Interviewer: The target is the DUF2726 domain-containing protein from Aggregatibacter actinomycetemcomitans.
Target sequence: MNKSEFNIFKSLTDLLNDEKYKGKNFRLFSQVGLGGIINTKTPYKSASQNEKNAFLAINSLRADFIILDCLGYPVVLIEYNGYGHNIENPAYRDIRKQYACQQVNLPLVIFYFKDDKNAAIEENNRKLEEVSRILLSHTVRK
Starting nanobody, numbered sequentially along the chain: DVQLQASGGGSVQAGGSLRLSCVASQNNIRFFMMGWYRQVPGSQRERVALINVAESGYAGSVEGRFTISRDNAKNSIYLQMNNLKPEDSAVYYCRASKFRDYWGQGTQVTVSS

Predicted structure:
């Protein structure tokens, strides 16, 4: 975990300790394989070929962070993009994650790299607010 | 909501030092992004320093001279200002941010040559 990822990890850990999540039992995980967590919207056999292709691509991918609810279901996927404008190798992997999250209605929050520390602090604050809104709106369902 | 009280301003000669304080009226400030801003009459308020749980950042004109710090036990942030210059003269405001911005009333810093 690089320094920027560790700073995000500290911020997310601190966020989850806020009293407004008391009793919610949200859990943070880092560097998690996606294949065991994300599934197709419909049963695999009846899913579209595009959805099947996206799911197969997901099985080989990892997430920087994920927050799960008390039943172990994914609530939000969190990525750090250290390469600027989302254009780079492994930019292809980031596009696949975005597509996969869309296919299963999983919110994706991307923290973008900033050269300037003030800009990085502002980016962190803005993205933590987005994560917080997702957590507060989350409804646990089976 | 959060009320912020800024203090510690005053008059000082160039090369001198001042320490600004900002006390929050509510809950643990570690969950907030906080900072110091300054404004001279007729100009826009400019960012001086920011701090969050992980790091701090400074405006280029003050880097190496100013230090922002946080004391969660006192629910306060500080700005240690060293080697002050006349161009540092301004009203200094503290900011706290979580979902929305909260601003202190400001404290005047005057640096004479």
């Amino acid at each position: 975990m690089n320094k920027s990822e560790f700073n995000i990890f500290k911020s997310l850990t601190d966020l989850l300790n806020d009293e407004k999540y008391k009793g919610k039992n949200f859990r943070l995980f880092s560097q998690v394989g996606l294949g065991g967590i994300i599934n197709t919207k419909t049963p695999y056999k009846s899913a579209s070929q595009n959805e099947k292709n996206a799911f197969l691509a997901i099985n080989s991918l990892r997430a920087d962070f994920i927050i799960l609810d008390c039943l172990g279901y994914p609530v939000v996927l969190i990525e750090y993009n250290g390469y600027g404008h989302n254009i780079e190798n492994p930019a292809y992997r980031d596009i696949r994650k975005q597509y996969a999250c869309q296919q299963v209605n999983l919110p994706l929050v991307i923290f973008y790299f900033k050269d300037d520390k003030n800009a990085a602090i502002e980016e962190n604050n803005r993205k933590l607010e987005e994560v917080s809104r997702i957590l507060l709106s989350h409804t646990v369902r089976k | 909501d959060v009320q912020l009280q800024a203090s510690g301003g005053g008059s000082v000669q160039a090369g001198g030092s001042l320490r600004l304080s900002c006390v929050a009226s509510q809950n643990n400030i570690r969950f907030f992004m906080m900072g110091w801003y300054r404004q001279v009459p007729g100009s826009q308020r400019e960012r001086v320093a920011l701090i969050n749980v992980a790091e701090s950042g400074y405006a280029g004109s003050v880097e190496g001279r100013f230090t922002i710090s946080r004391d969660n036990a006192k629910n306060s942030i500080y700005l240690q200002m060293n080697n002050l210059k006349p161009e540092d003269s301004a009203v200094y405001y503290c900011r706290a941010s979580k979902f929305r911005d909260y601003w202190g009333q400001g404290t005047q810093v005057t640096v004479s040559s």
Everything said here about structure or binding is a computed prediction; none of it has been measured. What's the likely effect of Gly57Lys?

Designer: Gly57 sits in the binder's CDR2 and only grazes the target, near Lys117, Asn118 and Ile121. The swap puts a long, charged side chain where there was none. The prediction is a large loss in binding. The model no longer finds a placement it trusts, so there are no new contacts to read. A plausible reason is bulk: glycine lets the loop lie close to the target, and a long side chain may not fit. The working design is still the starting nanobody.

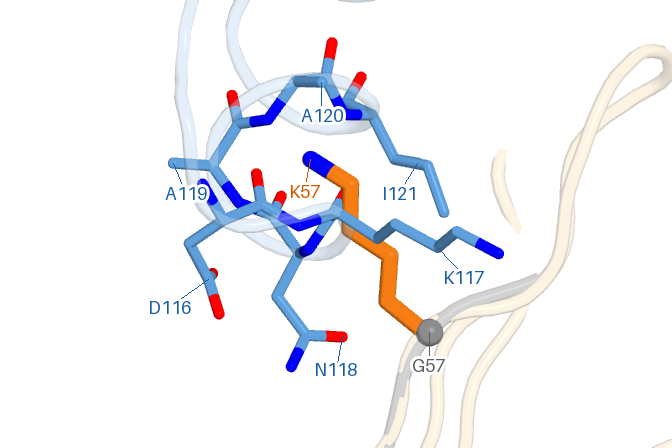
Gly57Lys laid onto the earlier design's pose, with the old side chain in gray, the new one in orange and target residues Lys117, Asn118 and Ile121 among those in blue. In every panel, a dashed line is a polar contact in that particular model; the text counts only contacts that most of the models share.

Interviewer: Is the Leu50Asp mutant worth pursuing for binding?

Designer: Leu50, also in CDR2, lies against the target's Asn118, Ile121 and Glu122. Aspartate is smaller, polar and negatively charged. No, it is predicted to bind far worse. Again the model settles on no reliable pose. Leucine gives Ile121 a greasy partner, and aspartate can't, which probably accounts for much of the loss. The starting nanobody remains the working design.

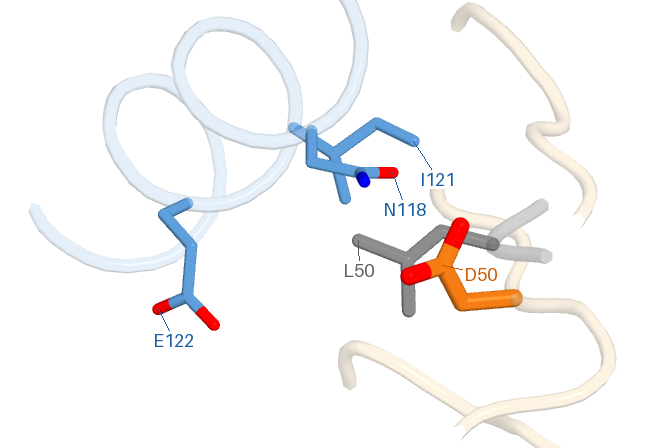
Leu50Asp in CDR2, shown with target residues Asn118, Ile121 and Glu122.

Interviewer: Is complex formation with the target favoured or disfavoured by Tyr58Gln?

Designer: Tyr58 is at the edge of CDR2, and its backbone hydrogen-bonds to the target's Asn118. The swap trades a large aromatic side chain for a smaller polar one. Complex formation is predicted to be strongly disfavoured, with no dependable placement for the mutant. The listed contact doesn't explain that, because it comes from the backbone, which glutamine also has. The aromatic ring may matter in some way the contacts don't show. The swap is not carried forward.

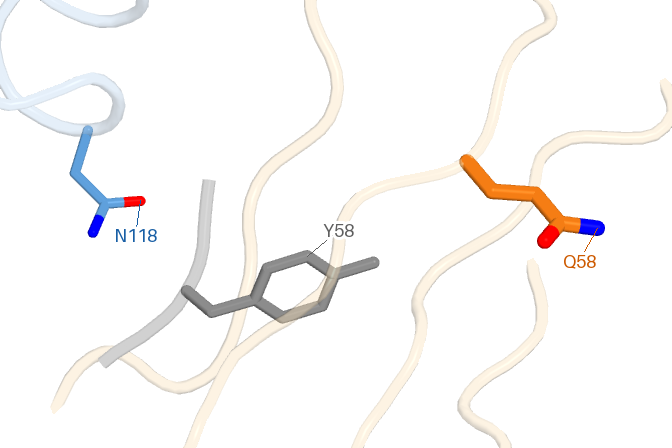
Tyr58Gln laid onto the earlier design's pose, with target residue Asn118.

Interviewer: Suppose Met33Gln were present. Would this binder become a poorer binder of the target?

Designer: Met33 is in CDR1 and rests on the target's Ile121, Glu122 and Asn125. Glutamine is similar in length but polar. Yes, a much poorer one, by prediction. The model can't place the mutant with confidence. Since size hardly changes, the likely problem is polarity: methionine suits the greasy Ile121 better than an amide does. The working design doesn't change.

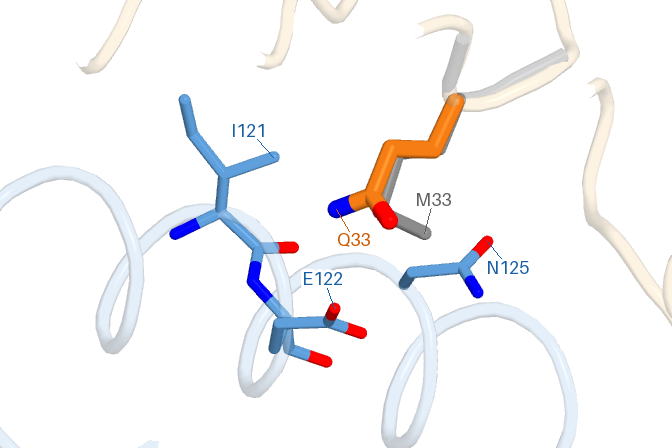
Met33Gln laid onto the earlier design's pose, with target residues Ile121, Glu122 and Asn125.

Interviewer: Tell me whether Lys98Arg leaves the binder binding the target better or worse than the working design.

Designer: Lys98, in CDR3, forms a salt bridge with the target's Asp18, but it also sits near the target's Lys20, a like charge. The swap keeps the positive charge and changes the group that carries it. Better, according to the prediction. Arg98 shows the same salt bridge and the same awkward neighbour, so the contacts don't explain the gain. Arginine's broader charged group may simply serve Asp18 better. Lys98Arg joins the working design.

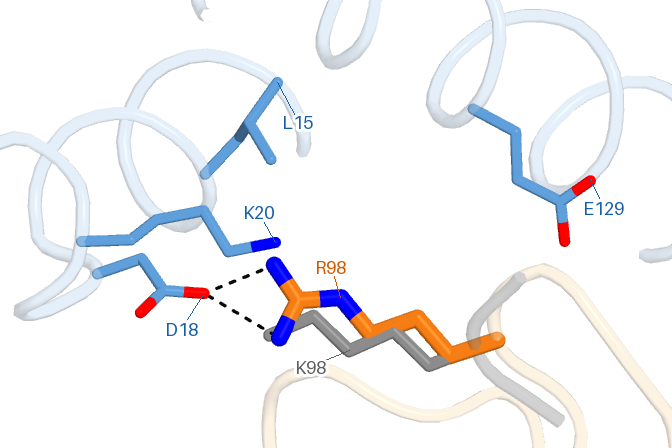
Lys98Arg in CDR3, with target residues Leu15, Asp18, Lys20 and Glu129.

Interviewer: True or false: Ser97Asn makes the binder a weaker binder of the target.

Designer: Ser97 is next door in CDR3 and hydrogen-bonds to the target's Asn125. Asparagine is larger but still polar. False; predicted binding barely shifts. Asn97 makes a hydrogen bond to the same Asn125, which fits with the lack of change. With nothing gained, Ser97 stays, and the working design is still the one with Arg98.

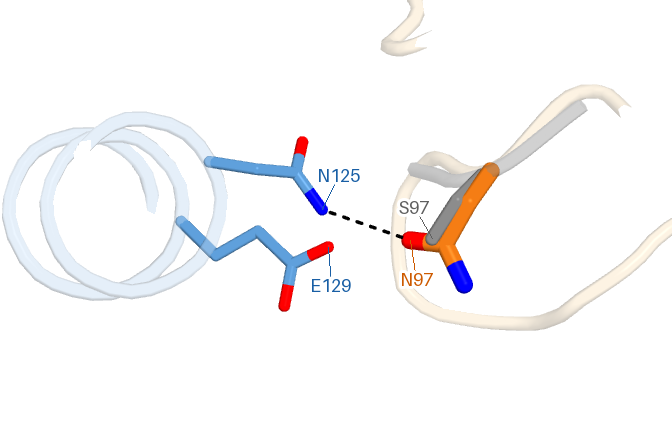
Ser97Asn in CDR3, with target residues Asn125 and Glu129.

Interviewer: What's the likely effect of Phe32Asn?

Designer: Phe32, in CDR1, has no steady contact with the target, so this swap replaces an idle aromatic residue with a small polar one. A gain in binding is predicted. Asn32 now hydrogen-bonds to the target's Asn125 and also lies against Leu128. Elsewhere, the binder's Phe99 picks up the target's Arg133, while its Phe31 lets go of Asp14, Asn17 and Asp18. The new polar contact with Asn125 is the likeliest benefit, and it seems to outweigh what Phe31 loses. Phe32Asn is carried forward alongside Lys98Arg.

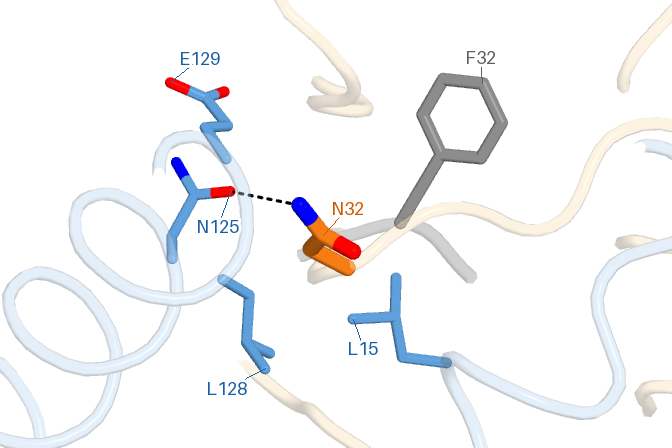
Phe32Asn in CDR1, with target residues Leu15, Asn125, Leu128 and Glu129.

Interviewer: Back to position 57. Is the Gly57Gln mutant worth pursuing for binding?

Designer: Gly57 still only skims the target's Lys117, Asn118 and Ile121. Glutamine is long like lysine but uncharged, so it helps separate size from charge. No, it is expected to bind far worse. This time there is a pose to inspect: Gln57 lies on Lys117 and Asn118, but Tyr58 loses its backbone hydrogen bond to Asn118. Both long side chains fail here, one charged and one neutral, so bulk is the simplest shared explanation. Gly57 stays.

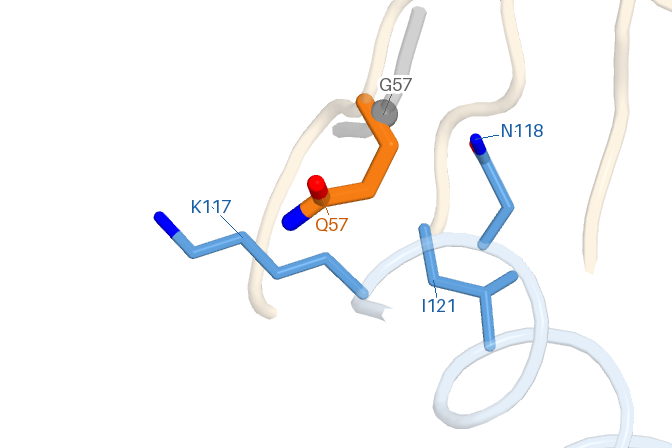
Gly57Gln in CDR2, with target residues Lys117, Asn118 and Ile121.

Interviewer: Is complex formation with the target favoured or disfavoured by Arg100Ala?

Designer: Arg100, in CDR3, comes only marginally near the target's Glu129. Alanine removes both its length and its charge. Neither; formation is predicted to be unaffected. Ala100 has the same marginal contact. Asn32 no longer lies against Asn125, and Phe99 loses its backbone hydrogen bond to Glu129, yet the overall prediction holds level. Arg100 was probably contributing little, despite having an opposite charge nearby. The working design keeps it.

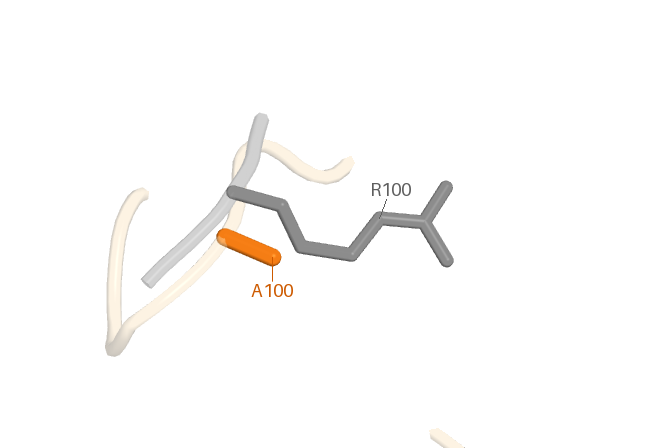
Arg100Ala in CDR3, where no target residue is close enough to be drawn.

Interviewer: Suppose Arg98Tyr were present. Would this binder become a poorer binder of the target?

Designer: Arg98 is the residue brought in earlier. It pairs with the target's Asp18 and lies along Lys20 despite the like charge. Tyrosine gives up the charge for an aromatic ring. No, about as good as before, by prediction. Tyr98 hydrogen-bonds to Lys20, while the salt bridge to Asp18 is gone and Asn32 stops resting on Asn125. Losing a favourable charge pair may be offset by losing the clash of like charges and gaining that hydrogen bond. Arg98 stays.

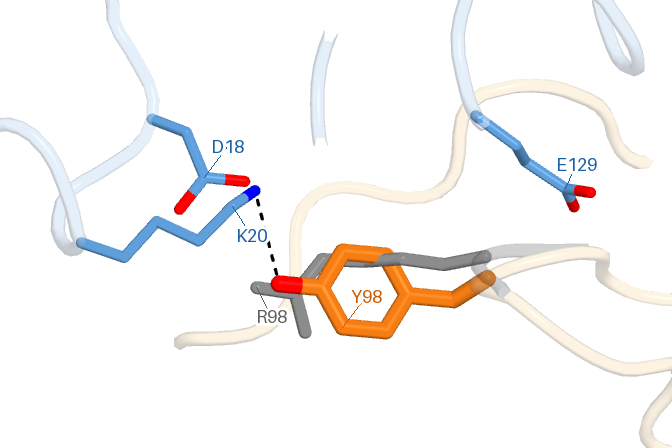
Arg98Tyr in CDR3, with target residues Asp18, Lys20 and Glu129.

Interviewer: Tell me whether Met33His leaves the binder binding the target better or worse than the working design.

Designer: In the working design, Met33 rests on the target's Ile121 and Asn125. Histidine is a polar ring. Much worse, the prediction says. Yet His33 still touches both residues and even adds a hydrogen bond to Asn125, while Asn32 loses its packing there. More contacts on paper don't rescue it. As with glutamine, the likely cost is putting a polar group where a greasy one was. Met33 stays.

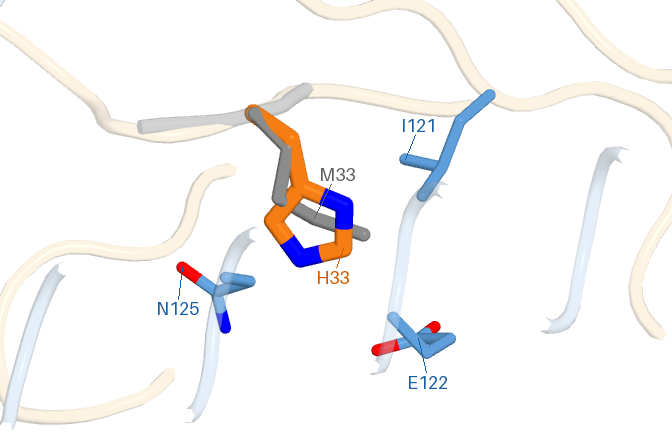
Met33His in CDR1, with target residues Ile121, Glu122 and Asn125.

Interviewer: True or false: Met33Asn makes the binder a weaker binder of the target.

Designer: The starting point is the same, Met33 against Ile121 and Asn125, and asparagine is both shorter and polar. True, it is predicted to become far weaker, with no pose the model trusts. That makes three polar replacements of different sizes and shapes, all with large predicted losses, which strengthens the case that this spot wants a greasy side chain. The working design is unchanged.

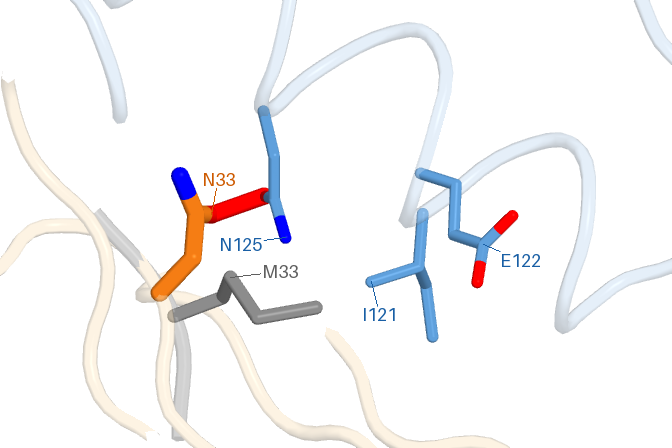
Met33Asn in CDR1, with target residues Ile121, Glu122 and Asn125.

Interviewer: What's the likely effect of Leu50His?

Designer: Leu50 still covers the target's Asn118, Ile121 and Glu122. Histidine is polar but doesn't bring aspartate's negative charge. A large loss in binding is predicted. His50 keeps all three contacts and adds a hydrogen bond to Asn118, but Asn32 loses its contacts with Asn125, and Asn52 comes off Ile121. The binder's Asp101 also ends up near Glu129, a like charge. Aspartate and histidine share polarity, so the loss of a greasy side chain is the likely common fault. Leu50 stays.

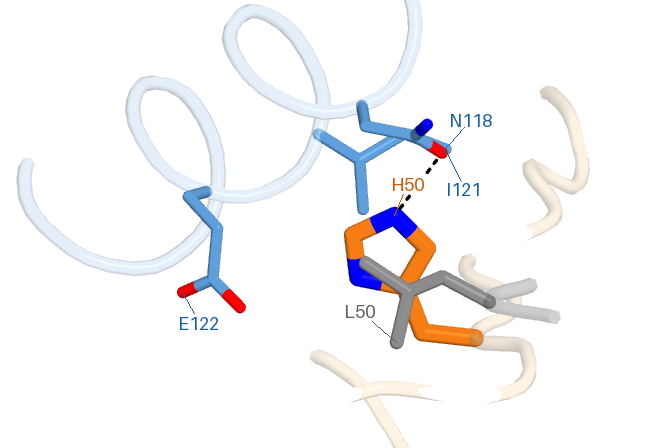
Leu50His in CDR2, with target residues Asn118, Ile121 and Glu122.

Interviewer: Is the Phe99Gly mutant worth pursuing for binding?

Designer: Phe99, in CDR3, spreads over the target's Lys20, Ser132, Arg133 and Leu136, and its backbone hydrogen-bonds to Glu129. Glycine removes the whole side chain. Yes, it is predicted to bind better. Gly99 keeps the backbone hydrogen bond but gives up all that packing. Meanwhile Arg30 in CDR1 gains a salt bridge with the target's Asp18 and packs on Leu15. Those new Arg30 contacts may be what pays for the lost ring, though the contacts alone don't settle it. Phe99Gly joins Lys98Arg and Phe32Asn in the working design.

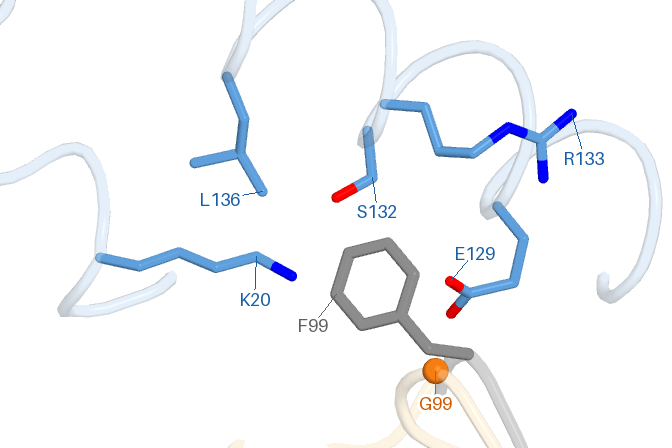
Phe99Gly in CDR3, with target residues Lys20, Glu129, Ser132, Arg133 and Leu136.

Interviewer: Is complex formation with the target favoured or disfavoured by Val53Tyr?

Designer: Val53, in CDR2, nestles against the target's Lys10, Ser11 and Asp14. Tyrosine is much larger and can hydrogen-bond. Disfavoured, by prediction. Tyr53 does hydrogen-bond to Asp14, and its backbone reaches Asn7, but Arg30 loses its salt bridge and hydrogen bond with Asp14 and its packing on Leu15. The likely reason is that the bulkier residue displaces Arg30, trading a charge pair for weaker polar contacts. Val53 stays.

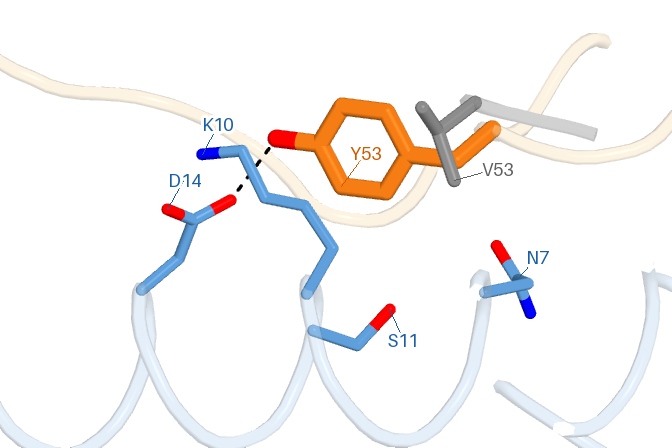
Val53Tyr in CDR2, with the old binder laid onto the new pose and target residues Asn7, Lys10, Ser11 and Asp14.

Interviewer: So where does the design end up?

Designer: The best design is the starting nanobody with Phe32Asn plus Lys98Arg plus Phe99Gly. It is predicted to bind far better than the start, with a confidently modelled interface.
Final sequence: DVQLQASGGGSVQAGGSLRLSCVASQNNIRFNMMGWYRQVPGSQRERVALINVAESGYAGSVEGRFTISRDNAKNSIYLQMNNLKPEDSAVYYCRASRGRDYWGQGTQVTVSS

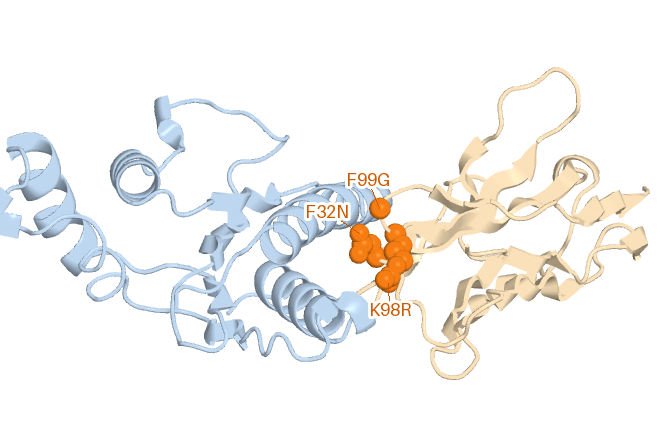
The whole final complex, with the target in pale blue, the binder in pale orange and the changed side chains as orange spheres.

Interviewer: What does this target want from a binder?

Designer: The predictions favor a greasy centre. Met33 and Leu50 meet the target around Ile121, and every polar replacement tried at either position brings a large predicted loss, even when contacts survive. Keep them greasy.

Around that centre, the target offers acidic residues. Arg30 pairs with Asp14 and Asp18, and Arg95 with Glu122, so positive charge looks well placed there, although neither arginine was itself varied. At position 98, arginine is predicted to beat lysine, but tyrosine does about as well as arginine, so charge isn't the only answer. Near Asn125, small polar side chains suit positions 32 and 97.

Space matters too. Position 57 favors glycine over either long side chain tried. Position 53 favors compact valine over tyrosine, and position 99 favors glycine over phenylalanine. Tyr58 is best left alone, though only glutamine was tried and the reason is unclear. Position 100 looks tolerant, at least of alanine.

The main things to avoid are polar groups against Ile121, bulk at position 57, and any new contact that costs Arg30 its acidic partners. A new hydrogen bond isn't proof of a better binder: His33, His50 and Tyr53 each gain one, and each is predicted to bind worse.